The target is FliJ, a flagellar export protein from Paracoccaceae. Its binding site is almost entirely helical, with stretches from near both ends of the chain forming a leucine-rich surface bordered by glutamines and lysines.

Here is the target: MDKQLVALRNLTGLVLDAERMKLQQIIKAEQDLAKQVAELDRESNKRAAQLLAKGGMDTALLAGADLRWQNWVQQQKRSLNTRRSAILAKQEEQRLKAQKAFGQAEAVARLLEKSAEEARLKSGRA

And here is our starting design, a minibinder of 64 residues: MSREELEILLSGVEPEAAEEIRRLYEKIGKGKTAEDFAEDAAEFVDALLPFILSLMAEDAEAAS

Predicted complex (target, then binder):
Amino acid sequence: MDKQLVALRNLTGLVLDAERMKLQQIIKAEQDLAKQVAELDRESNKRAAQLLAKGGMDTALLAGADLRWQNWVQQQKRSLNTRRSAILAKQEEQRLKAQKAFGQAEAVARLLEKSAEEARLKSGRA
Amino acid sequence: MSREELEILLSGVEPEAAEEIRRLYEKIGKGKTAEDFAEDAAEFVDALLPFILSLMAEDAEAAS
């Protein structure tokens, strides 16, 4: 029994590692998209500060160009956040798979520990 | 896990369930990638582990 439980522990461990690696890849993909959104926000703030500093320019022309650029930024952010929502759904799905794999690995580890303790008690340490 | 170790674990399992678990075990060896192995191994564990947990619970009750 112990030999078979060790083999099962190793297999459940390999499954858990694979599920965690998949989860890490999905988390990284979401973080990359979140970073792109944050970069758009930083560029928007930088442009707003530059426009405030440029007194003396044609205000109507600047306002029109700024509006078109702001619309483009919002379109880019909307596209990125749509992709993020889809990835977050996959991330939750993968998190549940990793959680299940962890529970299976823990259950086998407990069975192996219990089996080893019973063997020690039978060898006369009780 | 060797095939001999699997047959020990399947002792006492219903023939139809044991045959399905054997099928899943053989599928693991046919995978071409690490991802195939992990997916097939997860399916195998899902099928096998409930029987192992049940068997160990029965042994504990008998020992008490």

Every structure and every change in binding we discuss is a computed prediction, and none is a measurement.

At the outset, binder helix 3 supplies most of the interface. Its F37, A41, F44 and V45 gather around target L11, its D46 pairs with target K100, and its L53 and M56 rest against target L111. Binder M1 and L9 meet the beginning of the target chain. Each step mutates the best design so far, which we call the parent.

## Step 1: Positions 39, 45 and 49

We begin with E39->A/V45->T/L49->S, which is predicted to bind far worse. In the parent, V45 sits against target L11, T12 and Q104, L49 also meets target Q104, and E39 has no lasting partner. The variant cannot be placed reliably. Making hydrophobic positions polar is a plausible cause, but we cannot separate the three mutations.

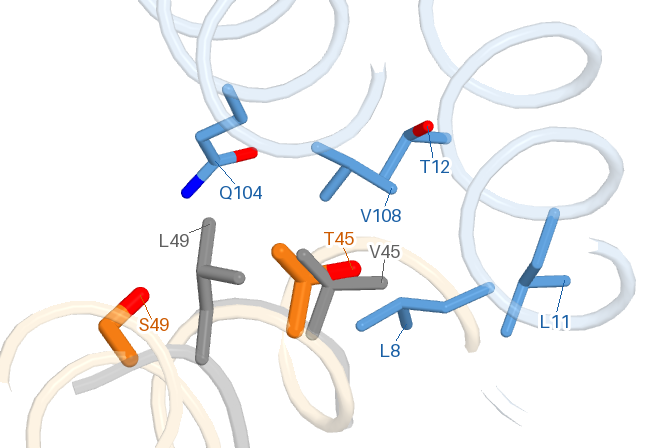
V45->T/L49->S overlaid on the parent's pose near target L11, T12 and Q104, with old side chains gray, new ones orange and target residues blue. Each close-up shows one of several predicted models, with close polar atoms joined by dashes; some don't hold up in repeat predictions, and the text doesn't count them.

## Step 2: Positions 45, 48 and 49

V45->P/L48->E/L49->S underperforms badly in silico. Alongside positions 45 and 49, it changes binder L48, which grazes target L8, and no dependable binding arrangement emerges. Proline may distort helix 3, while glutamate and serine strip away hydrophobic surface, and any of these could contribute.

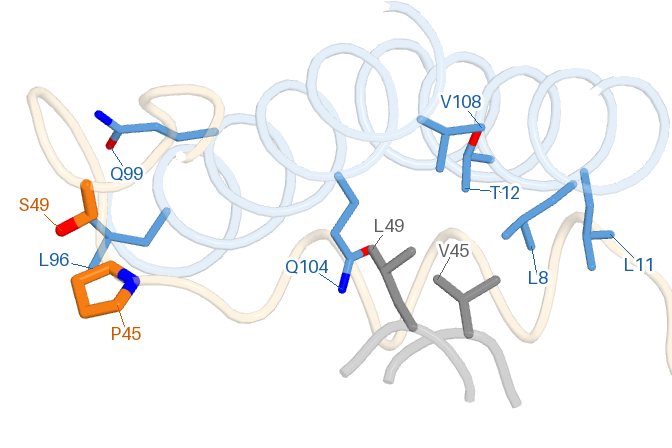
V45->P/L49->S overlaid on the parent's pose near target L8, L11, T12 and Q104.

## Step 3: Position 39

On its own, E39->I is predicted to impair binding severely. The parent's glutamate, on helix 3, holds no stable contact with the target, yet with isoleucine the binder's placement becomes uncertain. The contacts do not explain this, though a negative charge may be useful near a lysine-rich site.

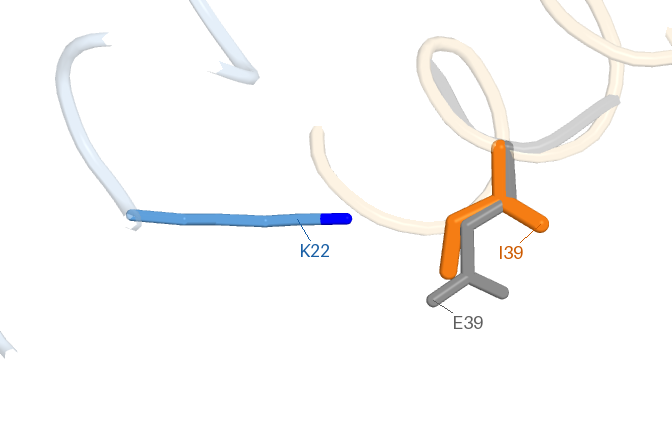
E39->I overlaid on the parent's pose near target K22.

## Step 4: Positions 8, 39 and 61

With I8->A/E39->G/E61->D, predicted affinity is much lower. Binder I8, in helix 1, only brushes target Q4, and neither glutamate has a consistent partner. The variant has no reliable pose. Glycine removes the charge at position 39 and may loosen helix 3, but its share of the loss is unknown.

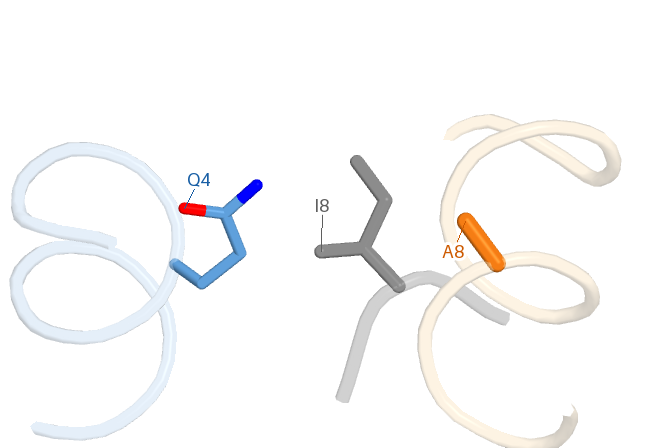
I8->A overlaid on the parent's pose near target Q4.

## Step 5: Positions 45 and 53

Next comes V45->W/L53->M, which is expected to hurt binding greatly. The parent's V45 lies among target L11, T12 and Q104, and its L53 leans on target L111. Both replacements are hydrophobic, yet the complex becomes uncertain. Tryptophan may simply be too bulky for the space valine fills, although methionine could contribute too.

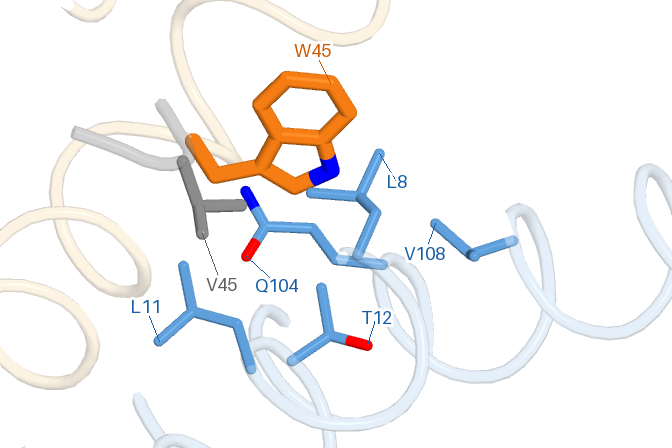
V45->W overlaid on the parent's pose near target L11, T12, Q104 and V108.

## Step 6: Position 46

D46->L is predicted to bind much worse. This helix 3 aspartate forms a salt bridge with target K100 and a hydrogen bond to target Q104. A leucine side chain can make neither, and the variant finds no convincing placement. Since nothing else changes, we can reasonably infer that D46 is a polar anchor.

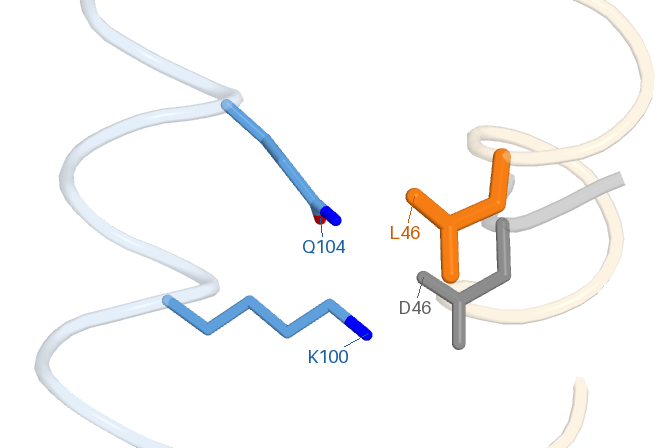
D46->L beside target K100 and Q104.

## Step 7: Positions 8, 42 and 47

The combination I8->L/A42->E/A47->L underperforms by a wide margin in silico. In the parent, I8 skims target Q4, A42 skims target V15, and A47 has no regular contact. We have no trustworthy pose for the variant. Glutamate at 42 might crowd target V15 or repel target E19, but that mutation is not tested alone.

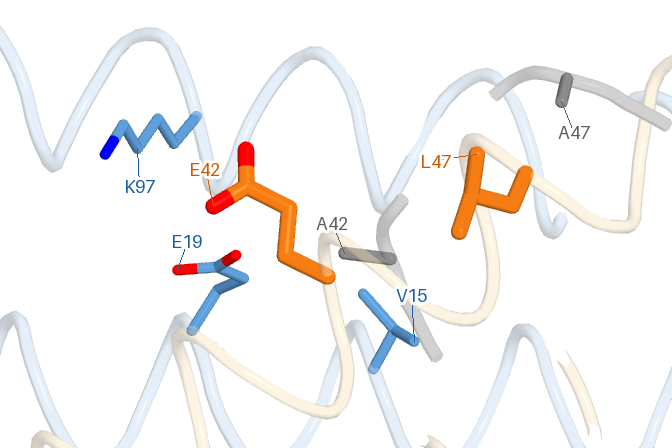
A42->E/A47->L with target V15, E19 and K97.

## Step 8: Positions 1, 8 and 53

Predicted affinity is far lower for M1->Q/I8->M/L53->I. Binder M1, in the opening loop, normally rests on target A7 and L8, with binder I8 near target Q4 and binder L53 against target L111. The new contacts cannot be read with confidence. Polar glutamine may suit the alanine and leucine patch poorly, though the other mutations cloud that inference.

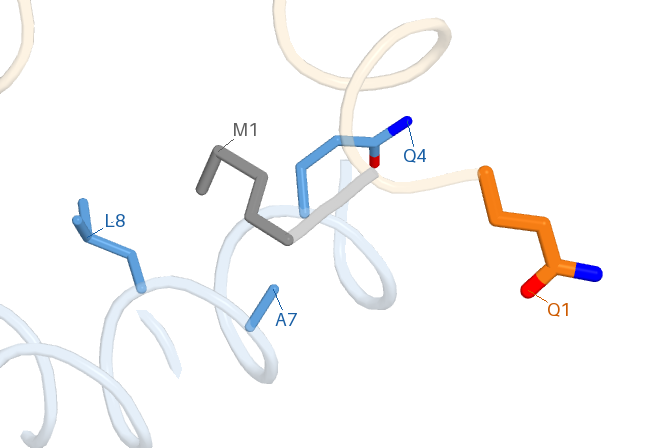
M1->Q overlaid on the parent's pose near target Q4, A7 and L8.

## Step 9: Position 52

I52->V is predicted to improve binding. Isoleucine at this helix 3 position makes only glancing contact with target L5, L8 and L111, whereas valine settles against target L8. Elsewhere, binder A42 now engages target V15, and binder L55 engages target M1. Trimming one carbon perhaps lets the whole helix seat more closely. This variant becomes the parent.

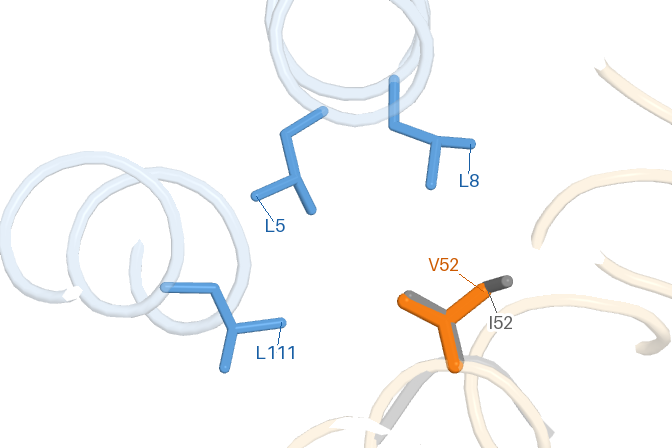
I52->V among target L5, L8 and L111.

## Step 10: Positions 38 and 56

A38->K/M56->I is predicted to bind far worse than this new parent, where A38 lightly meets target V15 and A18, and M56 lies against target M1 and L111. The variant's placement is unreliable. Lysine may be too long for its spot, or branched isoleucine may lack methionine's flexible reach. We keep neither mutation.

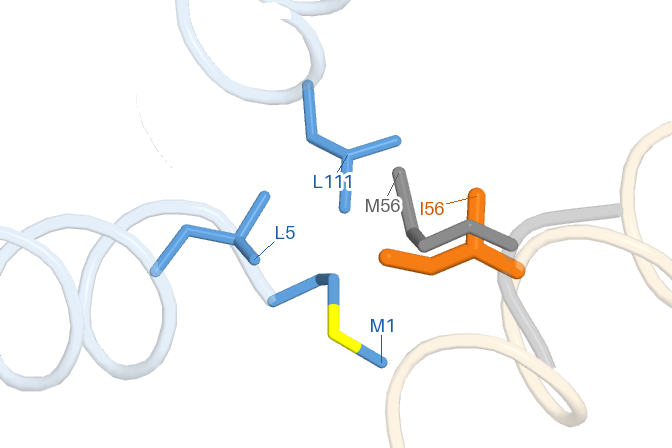
M56->I beside target M1, L5 and L111.

## Step 11: Positions 5, 39 and 45

E5->D/E39->D/V45->I outperforms the parent in silico. In helix 1, D5 keeps the glutamate's contact with target Q4, adding a hydrogen bond to it and a salt bridge with target K3. In this parent, binder E39 pairs with target K22, and D39 preserves that bridge, though it sits near the like charge of target E19.

The parent's V45 contacts target L11 and T12, and the slightly larger I45 also reaches target V15 and Q104. Binder I8 gains contact with target Q4, while binder M1, A42 and L49 lose contact with target Q4, V15 and V108, respectively. Both the new polar bonds and the fuller hydrophobic fit could account for the gain. All three mutations carry forward.

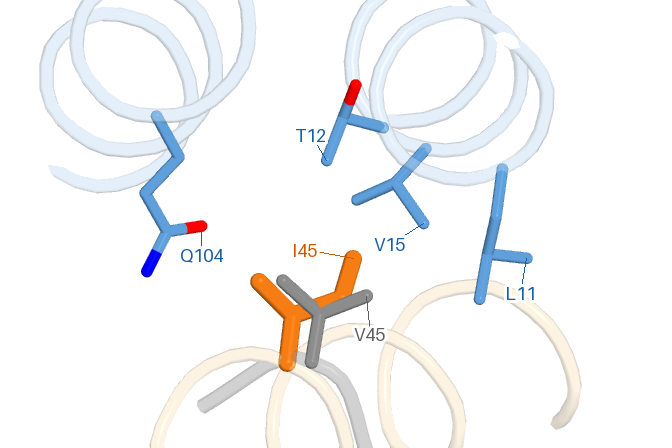
V45->I among target L11, T12, V15 and Q104.

## Step 12: Positions 39 and 52

We expect D39->Y/V52->H to hurt binding substantially. Tyrosine gives up the charge that pairs with target K22, and histidine puts a larger, polar ring where valine meets target L8. Either could explain why no well-defined complex is predicted. The parent stays as it is.

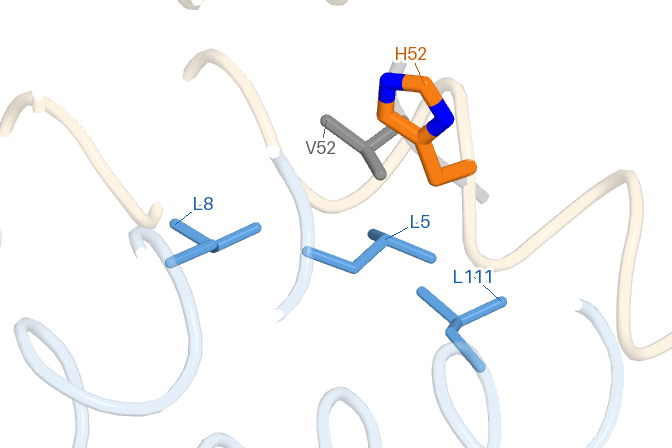
V52->H among target L5, L8 and L111.

## Step 13: Positions 14 and 53

For E14->D/L53->E, predicted affinity is higher. Position 14, in a binder loop, has no persistent contact before or after. E53 rests against target L111 as leucine does, presumably through the nonpolar stem of its side chain.

The backbone of binder A42 gains a hydrogen bond to target Q104, binder L49 loses its contact with that glutamine, and binder M56 picks up target S115. This suggests a small shift of helix 3, but we cannot credit either mutation alone. Both enter the parent.

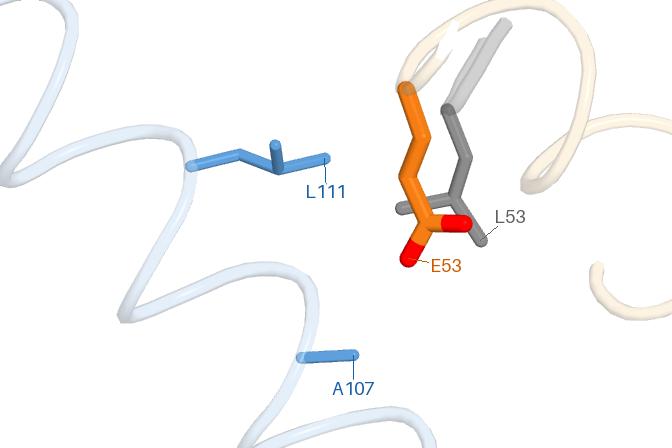
L53->E beside target A107 and L111.

## Step 14: Positions 12, 17 and 32

G12->R/A17->D/K32->E leaves predicted binding about the same. None of the original residues, in binder loops and helix 2, steadily engages the target, and among the replacements only R12 grazes it, at target M1. Binder M1 gains contact with target Q4 as binder I8 loses it. These positions seem peripheral, and we retain the parent.

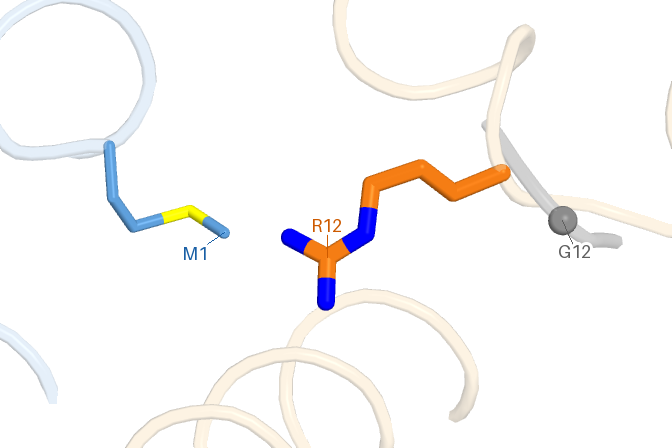
G12->R near target M1.

## Step 15: Position 1

M1->W is predicted to impair binding sharply. Tryptophan contacts target A7 and L8 just as methionine does, but binder D5 loses both its hydrogen bond and its packing with target Q4. The bulky ring may displace the start of helix 1, keeping its own contacts at a neighbour's expense. Methionine stays.

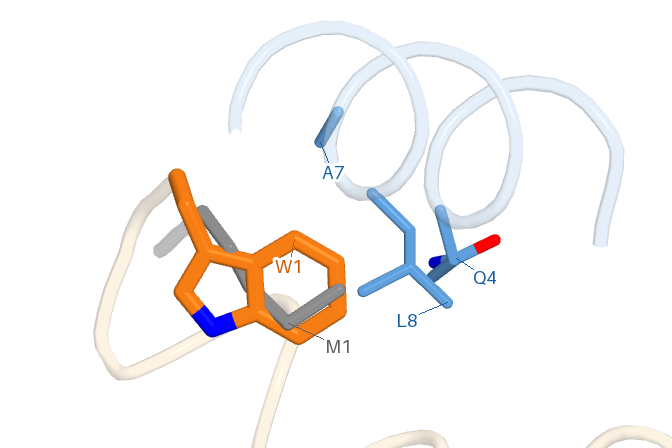
M1->W beside target Q4, A7 and L8.

## Step 16: Positions 8, 12 and 32

In silico, I8->E/G12->R/K32->E roughly matches the parent. E8 trades isoleucine's packing against target Q4 for a hydrogen bond, while binder D5 loses its own hydrogen bond there, so the effects may cancel. The loop positions remain disengaged. Binder M1, D5 and A41 gain packing against target Q4, K3 and L11, respectively, without a net benefit, and the parent stands.

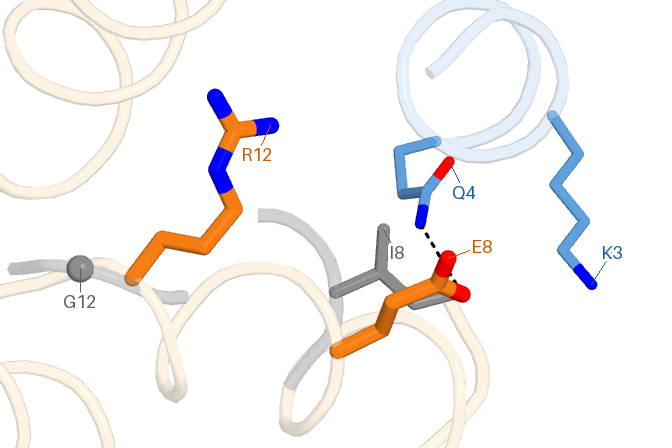
I8->E/G12->R near target K3 and Q4.

## Step 17: Position 36

With D36->E, predicted affinity is essentially unchanged. Neither side chain at this helix 3 position makes sustained contact with the target, and the charge is the same, which probably explains the indifference. The mutation is not kept.

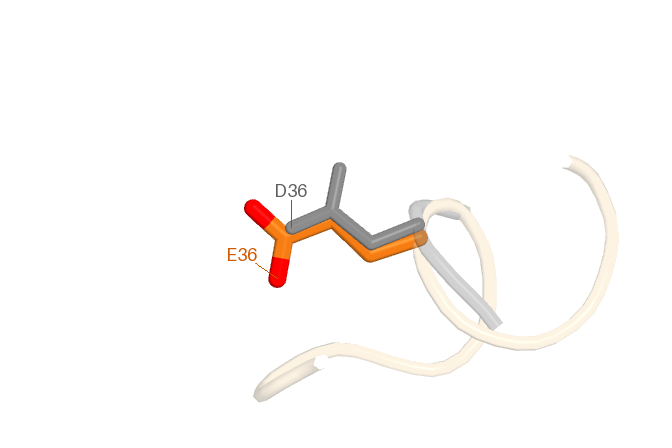
D36->E, with no target residue close enough to draw.

## What the target asks of a binder

The best design comes from step 13. It carries E5->D/E14->D/E39->D/V45->I/I52->V/L53->E and is predicted to bind far better than the start, with a confidently modelled interface.

Here is its sequence: MSREDLEILLSGVDPEAAEEIRRLYEKIGKGKTAEDFADDAAEFIDALLPFVESLMAEDAEAAS

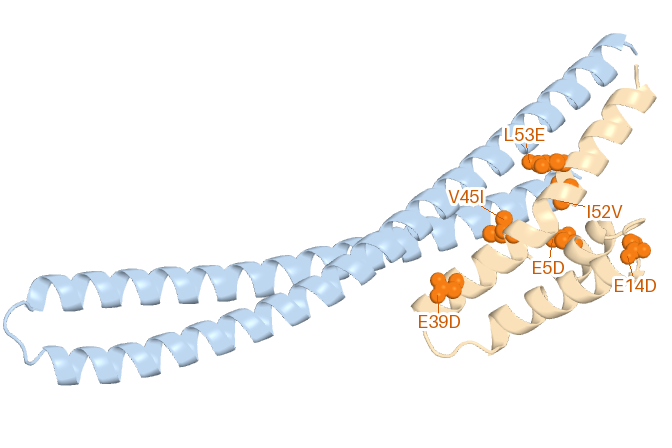
The whole final complex, with the target pale blue, the binder pale orange and side chains that differ from the start as orange spheres.

The predictions favor a hydrophobic face on helix 3 with carefully sized side chains. Binder F37, F44 and I45 cover target L11, and a methionine at 56 reaches both ends of the target chain. Valine is preferred to isoleucine at 52, although its contact with target L8 does not persist in the final model. Position 53 accepts glutamate against target L111.

Around that face, they favor acidic residues. Binder D46 engages target K100 and Q104, and binder D5 engages target K3 and Q4. Binder D39 ends up paired with target K97 rather than K22, and every variant without an acid at 39 is predicted to bind far worse.

The clearest things to avoid, judging from single mutations, are hydrophobic replacements at binder positions 39 and 46, and tryptophan in place of the methionine at 1. Less directly, the combined mutations argue against proline, tryptophan or threonine at 45 and histidine at 52, where the predictions favor modest, branched hydrophobic side chains.